# Nanobody design against an ArpU family phage transcriptional regulator

The target was an ArpU family phage transcriptional regulator from Ligilactobacillus equi, possibly a single domain of it.

Target sequence: MIFDEVDQKKTADKVDTFFKKDYERLKVMASVSIGSSSYGERVSESKLNGQEERYTRKAWASQIVEAVQTAINSCDERCKNLLELRYLKNYAVWQVAQNIGYSDSMYHQLRRKACNQFADAFEVVAEPLLGDDSDLHVYK

Starting nanobody, numbered sequentially along the chain: EVQLVESGGGLVQAGGSLRLFCAASGFAISGKTMAWLRQAPGKRREWVALIFVNGGAYYADSVKDRFTISRDNAKNTVSLQMNSLKPEDTAIYFCARLSIFKDTLWGQGTQVTVSS

This is the structural model for those sequences.
């Protein structure tokens, strides 16, 4: 092979870590409310300065969160379902396996496939925004 | 060594313009999200503008329509065109490289002072 070979097991582990750590931080940044406890009631001047900084980070994070959702939506239906249940709805492994009707062995095979499909899709979707940060693959 | 070096700061009268430059060395900006931030005396550092790899740009509301961020991948530079400057734009301006996975890389900053 002239091209680098992907380590599918390590790639799946990196995608798992990305969802549990980096994506969770990005979701928090993207969801930061600007000037609202029920939208627009009371904000001090000093808090407005801090919120301008958070608003810029919110825009950056929101674009990444949208790219993640687009990448999930481009996966095969079963892979998409696993990713949504496991990583977006935070179901425990046994709950995901039960919902999709898979044994433990089948679950782990599907998880590896889903994470690798996500890595492929995210690289394509996110590359225009994030460049090098769009590549979640681990290579042998 | 990996670094960012800002230039182009100075003293300007209100209503005037300045163009800031950020030169990257030790890495290529072509695959990186880049940003400008600023810090006024006694205040926290705030984001000013960011530019994605594809050239998509986002601005703080306080500078929108007055400032323009751009990238020149061939020269390995990012610039910030600042028009219609106000005294409240007075700050040290910093260039930054953003990453999901790595710490933000900062330049040393360049002083912009807008007199009334």
């Amino acid at each position: 092979m002239i091209f680098d070979e992907v380590d599918q097991k390590k790639t799946a582990d990196k995608v798992d870590t990305f969802f549990k750590k980096d994506y969770e931080r990005l979701k928090v940044m993207a969801s930061v409310s600007i000037g609202s406890s029920s939208y627009g009631e009371r904000v001090s001047e000093s808090k407005l300065n801090g919120q301008e900084e958070r608003y810029t980070r919110k825009a950056w994070a929101s674009q990444i969160v949208e790219a993640v959702q687009t990448a999930i939506n481009s996966c095969d239906e079963r892979c998409k379902n696993l990713l949504e249940l496991r990583y977006l709805k935070n179901y425990a492994v046994w709950q995901v396996a039960q919902n999709i009707g898979y044994s433990d062995s089948m679950y782990h095979q599907l998880r590896r496939k889903a994470c690798n499909q996500f890595a492929d899709a995210f690289e394509v979707v996110a590359e225009p925004l994030l460049g090098d940060d769009s590549d979640l693959h681990v290579y042998k | 060594e990996v670094q960012l070096v800002e230039s182009g700061g100075g003293l300007v009268q209100a209503g005037g313009s300045l163009r800031l430059f950020c030169a990257a060395s030790g890495f290529a900006i072509s695959g990186k999200t880049m940003a400008w931030l600023r810090q006024a005396p006694g205040k926290r550092r705030e984001w000013v503008a960011l530019i994605f790899v594809n050239g998509g740009a986002y601005y703080a509301d306080s500078v929108k329509d007055r400032f323009t961020i751009s990238r020149d991948n061939a020269k390995n530079t990012v610039s910030l065109q600042m028009n219609s400057l106000k005294p409240e734009d007075t700050a040290i301006y910093f260039c930054a490289r953003l990453s999901i996975f790595k710490d933000t890389l900062w330049g040393q900053g360049t002083q912009v002072t807008v007199s009334s």

All structures and outcomes here were computed, and no statement about binding was checked by experiment.

## 1. Y58R and F101K

The starting nanobody served as the first template, the best design so far. Its CDR2 residue Tyr58 lay against target Ala59 and hydrogen-bonded to Gln63, while Phe101 in CDR3 touched target Phe18, Asp22, Asp133 and Leu136.

Replacing both gave a large predicted loss, and the template was retained. The variant could not be placed reliably on the target. Flexible, charged side chains may have been poor substitutes for the rings, but neither substitution could be blamed individually.

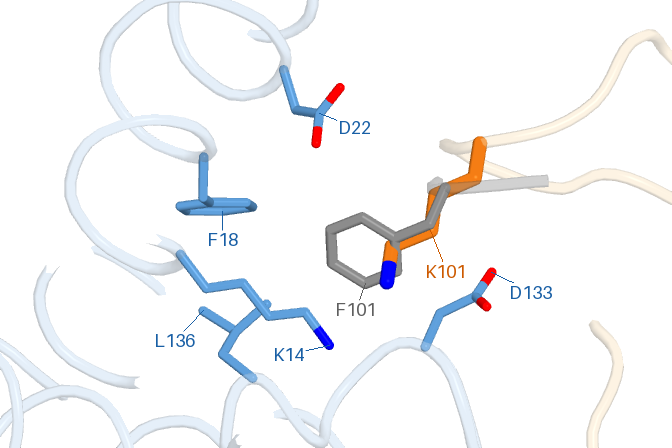
F101K near target Phe18, Asp22, Asp133 and Leu136, with the old side chain in gray, the new one in orange and target residues in blue. Here and below, any dashes link polar atoms that lie close in one sampled model; some don't hold up in repeat predictions, and the text doesn't count them.

## 2. K32N and F52A

In CDR1, Lys32 formed a salt bridge with target Asp132. In CDR2, Phe52 rested against target Trp60, Gln63 and Leu129.

The result was a large predicted loss, and both substitutions were dropped. No dependable binding arrangement emerged. Asparagine lacks the charge for a salt bridge and alanine offers little nonpolar surface, so either change could have been responsible.

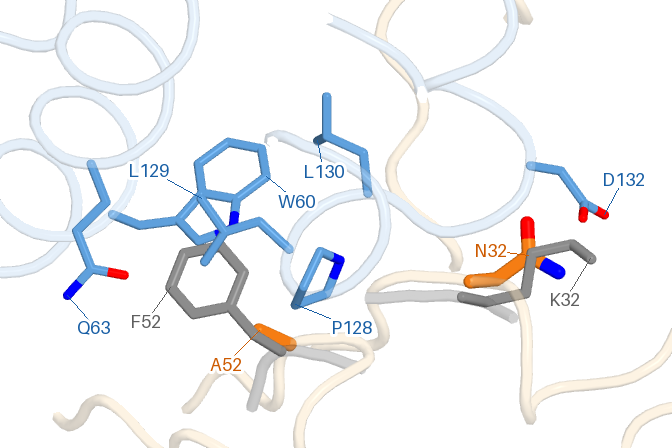
F52A and K32N with target Trp60, Gln63, Leu129 and Asp132.

## 3. G31R

Gly31 in CDR1 met the target only through a backbone-to-backbone hydrogen bond with Asp132.

Arginine brought a predicted gain, and this variant became the template. Arg31 preserved the backbone bond, lay against target Gly131 and Asp132, and formed salt bridges with Glu127 and Asp132. Its long, positive side chain probably used an acidic patch that glycine could not reach. Elsewhere, binder Tyr58 stopped resting against target Gln63.

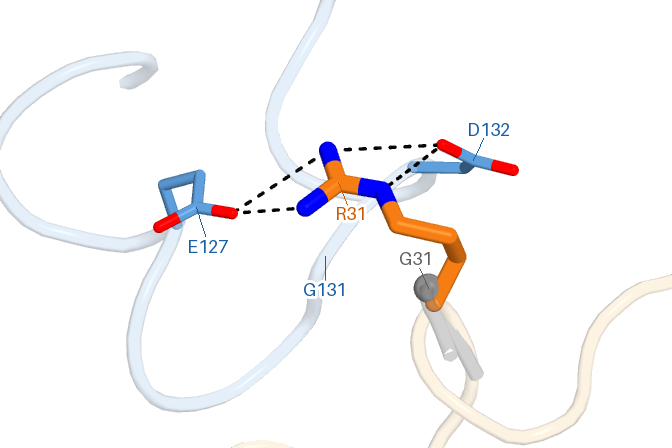
G31R with target Glu127, Gly131 and Asp132.

## 4. Y58W

In the template, the CDR2 residue Tyr58 leaned on target Ala59.

Tryptophan left the prediction essentially unchanged and was not adopted. Trp58 touched the same alanine, suggesting that the site had room for a larger ring but offered it little extra.

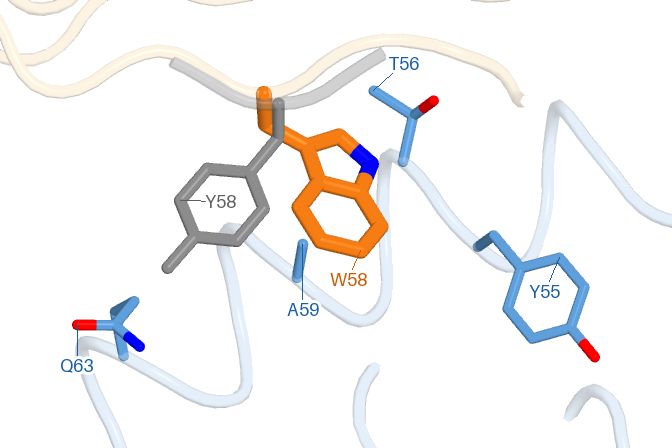
Y58W with target Tyr55, Thr56, Ala59 and Gln63.

## 5. T33Y and Y59M

Thr33 in CDR1 hydrogen-bonded to the backbone of target Leu129. Tyr59 in CDR2 only grazed target Thr56.

There was neither a predicted gain nor a loss, so the template stood. Tyr33 gave up the bond to Leu129, reached target Trp60 and Leu130, and hydrogen-bonded to Asp133. Met59 made no lasting contact. Binder Arg31 and Tyr58 added contacts, but Leu98 parted from target Trp60, so the new interactions may simply have offset the lost ones.

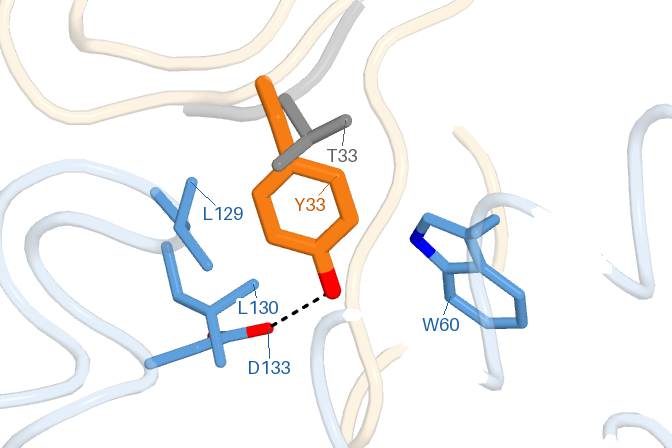
T33Y with target Trp60, Leu129, Leu130 and Asp133.

## 6. R31G and T33S

Both substitutions fell in CDR1, where Arg31 paired with target Glu127 and Asp132, and Thr33 bonded to the backbone of target Leu129.

This variant showed a predicted loss and was discarded. Ser33 maintained the threonine's hydrogen bond, whereas Gly31 kept only its backbone bond to target Asp132. Since variant 3 had isolated the benefit of arginine, losing its salt bridges was the likelier cause, although the serine was not tested alone.

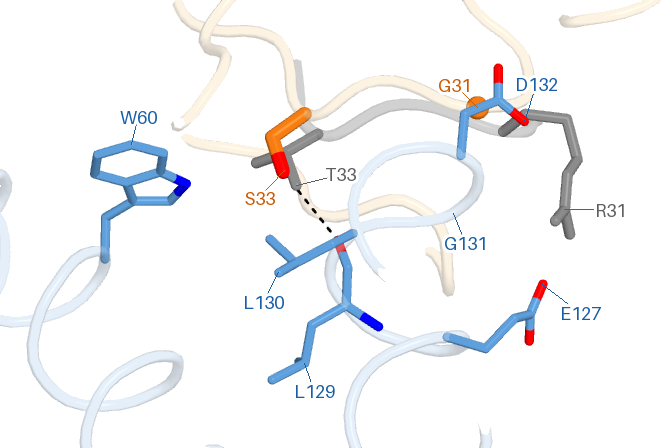
R31G and T33S with target Glu127, Leu129, Gly131 and Asp132.

## 7. F52E

The ring of Phe52 in CDR2 contacted target Trp60, Gln63, Leu129 and Leu130.

A large predicted loss followed, and phenylalanine stayed. Glu52 touched only target Leu129. Binder Val53 also lost its backbone bond to that leucine, and Ile100 withdrew from target Asp22 and Ile64. A carboxylate is costly to bury in such a nonpolar site, and removing the ring appeared to loosen other parts of the interface.

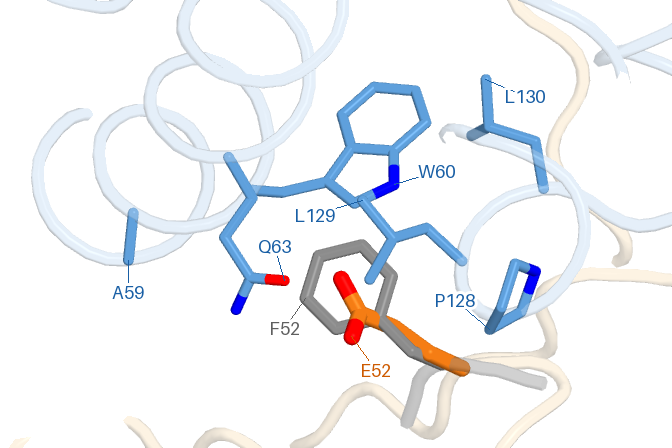
F52E with target Trp60, Gln63, Leu129 and Leu130.

## 8. I100M

Ile100 in CDR3 sat against target Phe18, Asp22 and Ile64, with its backbone hydrogen-bonded to Asp133.

Methionine produced a predicted loss and was not carried forward. Met100 kept the backbone bond and, though it left target Asp22, reached further to Leu26, Trp60, Phe122 and Leu130. These wider contacts did not explain the outcome. One possibility is that the stiffer, branched isoleucine held the loop in a better shape.

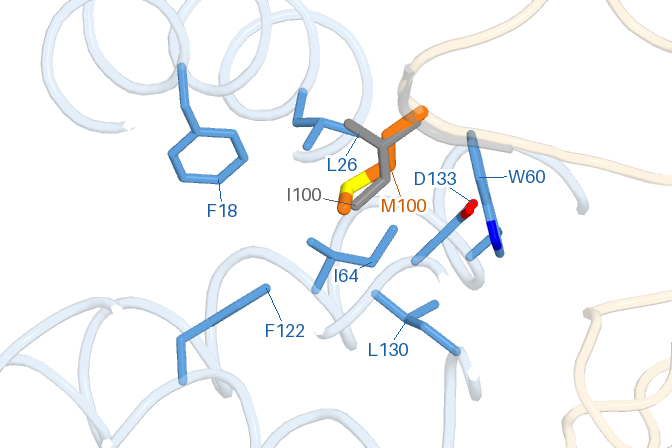
I100M with target Phe18, Leu26, Trp60, Ile64, Phe122 and Leu130.

## 9. F52W and Y58W

Two CDR2 rings were enlarged together: Phe52, which touched target Trp60, Gln63, Leu129 and Leu130, and Tyr58, which touched target Ala59.

The pair yielded a predicted gain, and both entered the template. Each tryptophan kept its predecessor's partners. In the framework, binder Arg44 formed a salt bridge with target Glu52, and binder Glu46 no longer sat close to that like charge. Y58W alone had been neutral in variant 4, which pointed to Trp52, perhaps covering the nonpolar patch more fully. A joint effect remained possible.

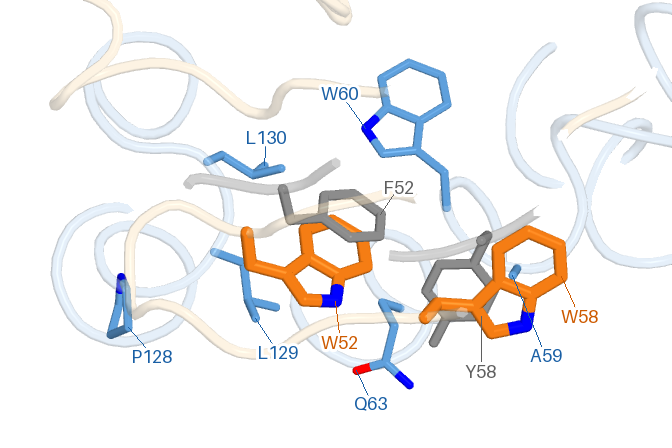
F52W and Y58W with target Ala59, Trp60, Gln63, Leu129 and Leu130.

## 10. L50V

Leu50 in CDR2 lay against target Trp60.

Shortening it to valine caused a large predicted loss, leaving the template as it was. Val50 had no consistent contact with the target, and binder Trp52 lost touch with target Leu130. The Arg44 salt bridge also disappeared, while binder Glu46 again approached target Glu52. Valine was probably too short to reach the target's tryptophan, leaving a gap that shifted the neighboring contacts.

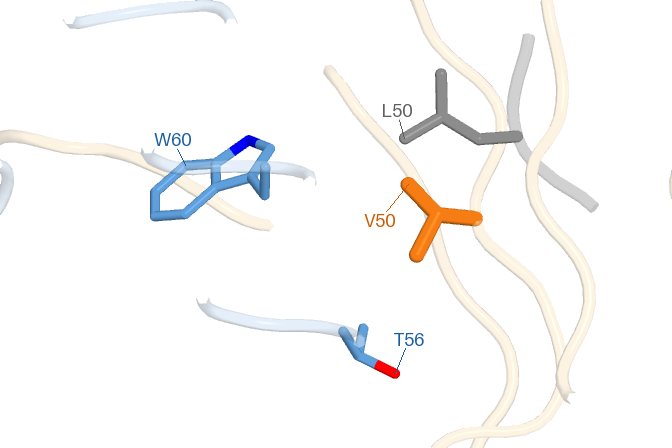
L50V with target Thr56 and Trp60.

## 11. F101V

The CDR3 residue Phe101 spread across target Phe18, Asp22, Asp133 and Leu136.

The prediction for valine was a large loss, and the substitution was rejected. The model found no trustworthy placement for the nanobody. Because valine is also nonpolar, the site seemed to need the reach or flat face of the ring as well as its hydrophobicity.

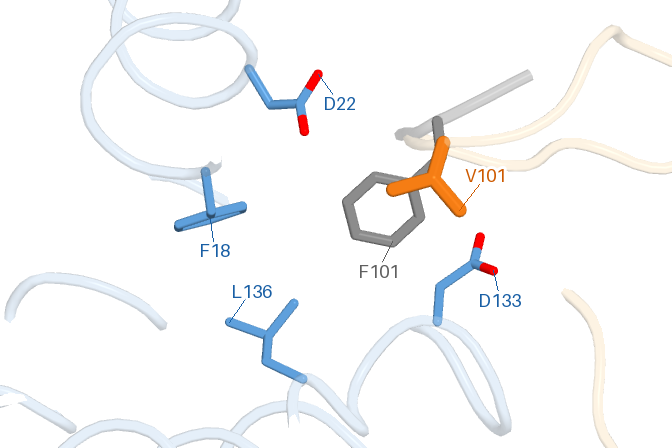
F101V with target Phe18, Asp22, Asp133 and Leu136.

## 12. S99N and F101M

In CDR3, Ser99 hydrogen-bonded to target Asp133, and Phe101 touched that aspartate along with Phe18, Asp22 and Leu136.

Together the substitutions led to a large predicted loss, and neither was kept. Asn99 preserved the hydrogen bond, while Met101 left target Asp133 and reached Lys14. Binder Lys32 switched from target Asp132 to Asp133, and the Arg44 salt bridge vanished. Loss of the ring was a plausible cause, consistent with variants 1 and 11, but the asparagine may have contributed.

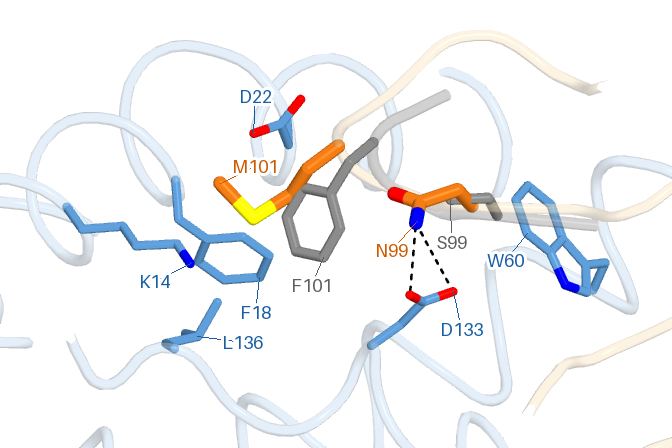
F101M and S99N with target Lys14, Phe18, Asp22, Asp133 and Leu136.

## 13. L98W

Leu98 in CDR3 contacted target Trp60.

With tryptophan there was a predicted gain, making this variant the new template. Trp98 kept that contact and extended to target Leu26 and Ile64, probably filling nonpolar space that leucine had left open. Binder Trp52 also reached target Ile64 as Ile100 left it, and Val53 added a backbone bond to target Pro128. The Arg44 salt bridge was lost, suggesting that it was dispensable.

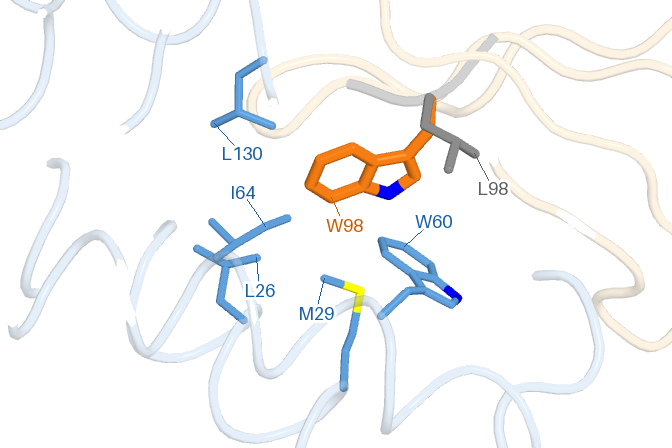
L98W with target Leu26, Met29, Trp60, Ile64 and Leu130.

## 14. L50H

Leu50 in CDR2 still rested against target Trp60 in the updated template.

Histidine came out as a large predicted loss, so leucine remained. His50 touched the same tryptophan, while binder Trp58 moved from target Trp60 to Gln63. These small shifts hardly accounted for the size of the loss. Taken with variant 10, the result suggested that the position needed both leucine's length and its nonpolar character.

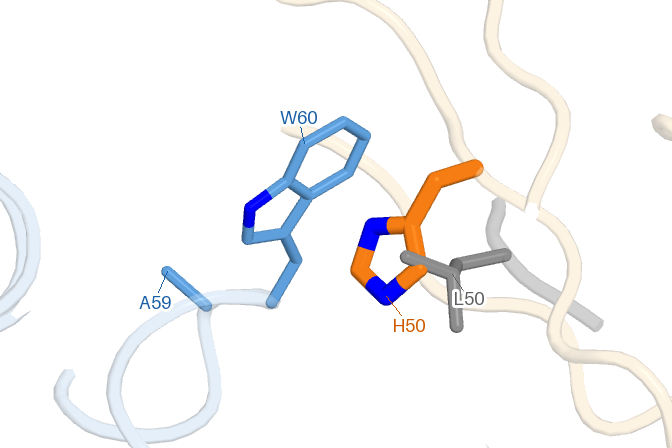
L50H with target Ala59 and Trp60.

## 15. I100S

By this point, Ile100 in CDR3 touched target Phe18, Asp22, Leu26 and Asp133, and its backbone bonded to Arg25 and Asp133.

Serine incurred a large predicted loss and was set aside. The nanobody's position on the target became uncertain. A small polar side chain presumably could not cover the nonpolar surface. Since methionine had also fallen short, shape appeared to matter too.

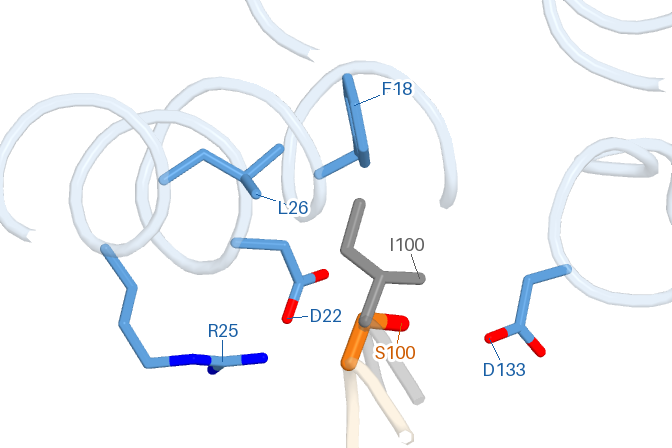
I100S, overlaid on the template's pose, with target Phe18, Asp22, Arg25, Leu26 and Asp133.

## 16. A57P

Ala57 in CDR2 made no persistent contact with the target.

Proline made no appreciable difference to the prediction, and the template was kept. Pro57 likewise stayed clear of the target, and the loop apparently tolerated its more constrained backbone.

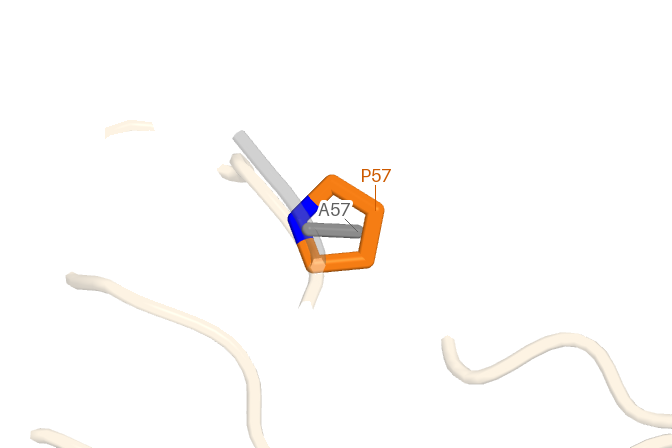
A57P, with no target residue near enough to be drawn.

## The best design

The best design was variant 13, which carried G31R, F52W, Y58W and L98W. It showed a large predicted gain over the starting nanobody, with a confidently modelled interface.

Final sequence: EVQLVESGGGLVQAGGSLRLFCAASGFAISRKTMAWLRQAPGKRREWVALIWVNGGAWYADSVKDRFTISRDNAKNTVSLQMNSLKPEDTAIYFCARWSIFKDTLWGQGTQVTVSS

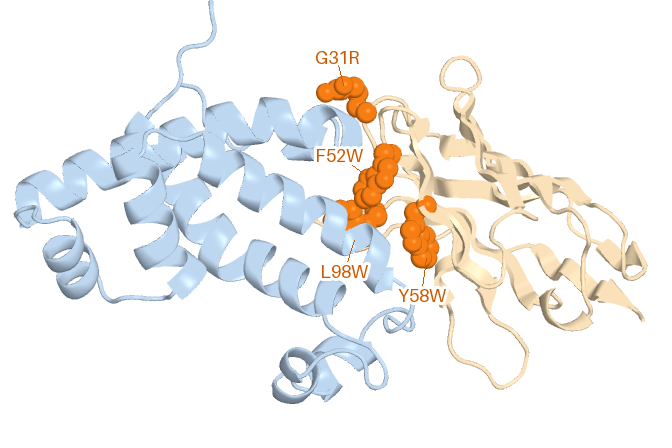
The final complex, with the target in pale blue, the nanobody in pale orange and side chains that differ from the start as orange spheres.

## What the predictions favored

The predictions favored large nonpolar side chains around target Trp60 and the nearby Leu26, Ile64, Leu129 and Leu130. Tryptophan suited binder position 98 and probably 52, with leucine at 50. Binder Ile100 and Phe101 covered the adjoining surface around target Phe18, Asp22 and Leu136, where no tested replacement matched them.

Along the target stretch from Glu127 to Asp133, the predictions favored positive charge and hydrogen bonding. Binder Arg31 paired with target Glu127 and Asp132. Binder Lys32 and Ser99 engaged target Asp132 and Asp133 respectively, although neither was varied alone. Backbone bonds from binder Val53 and Asn54 to target Pro128 and Leu129 completed this edge. Binder positions 33, 57 and 59 appeared more permissive, and 58 accepted tyrosine or tryptophan.

The changes to avoid were smaller, polar or charged side chains at binder positions 50, 52, 100 and 101. Touching more target residues was not enough for a predicted gain, as methionine at 100 showed.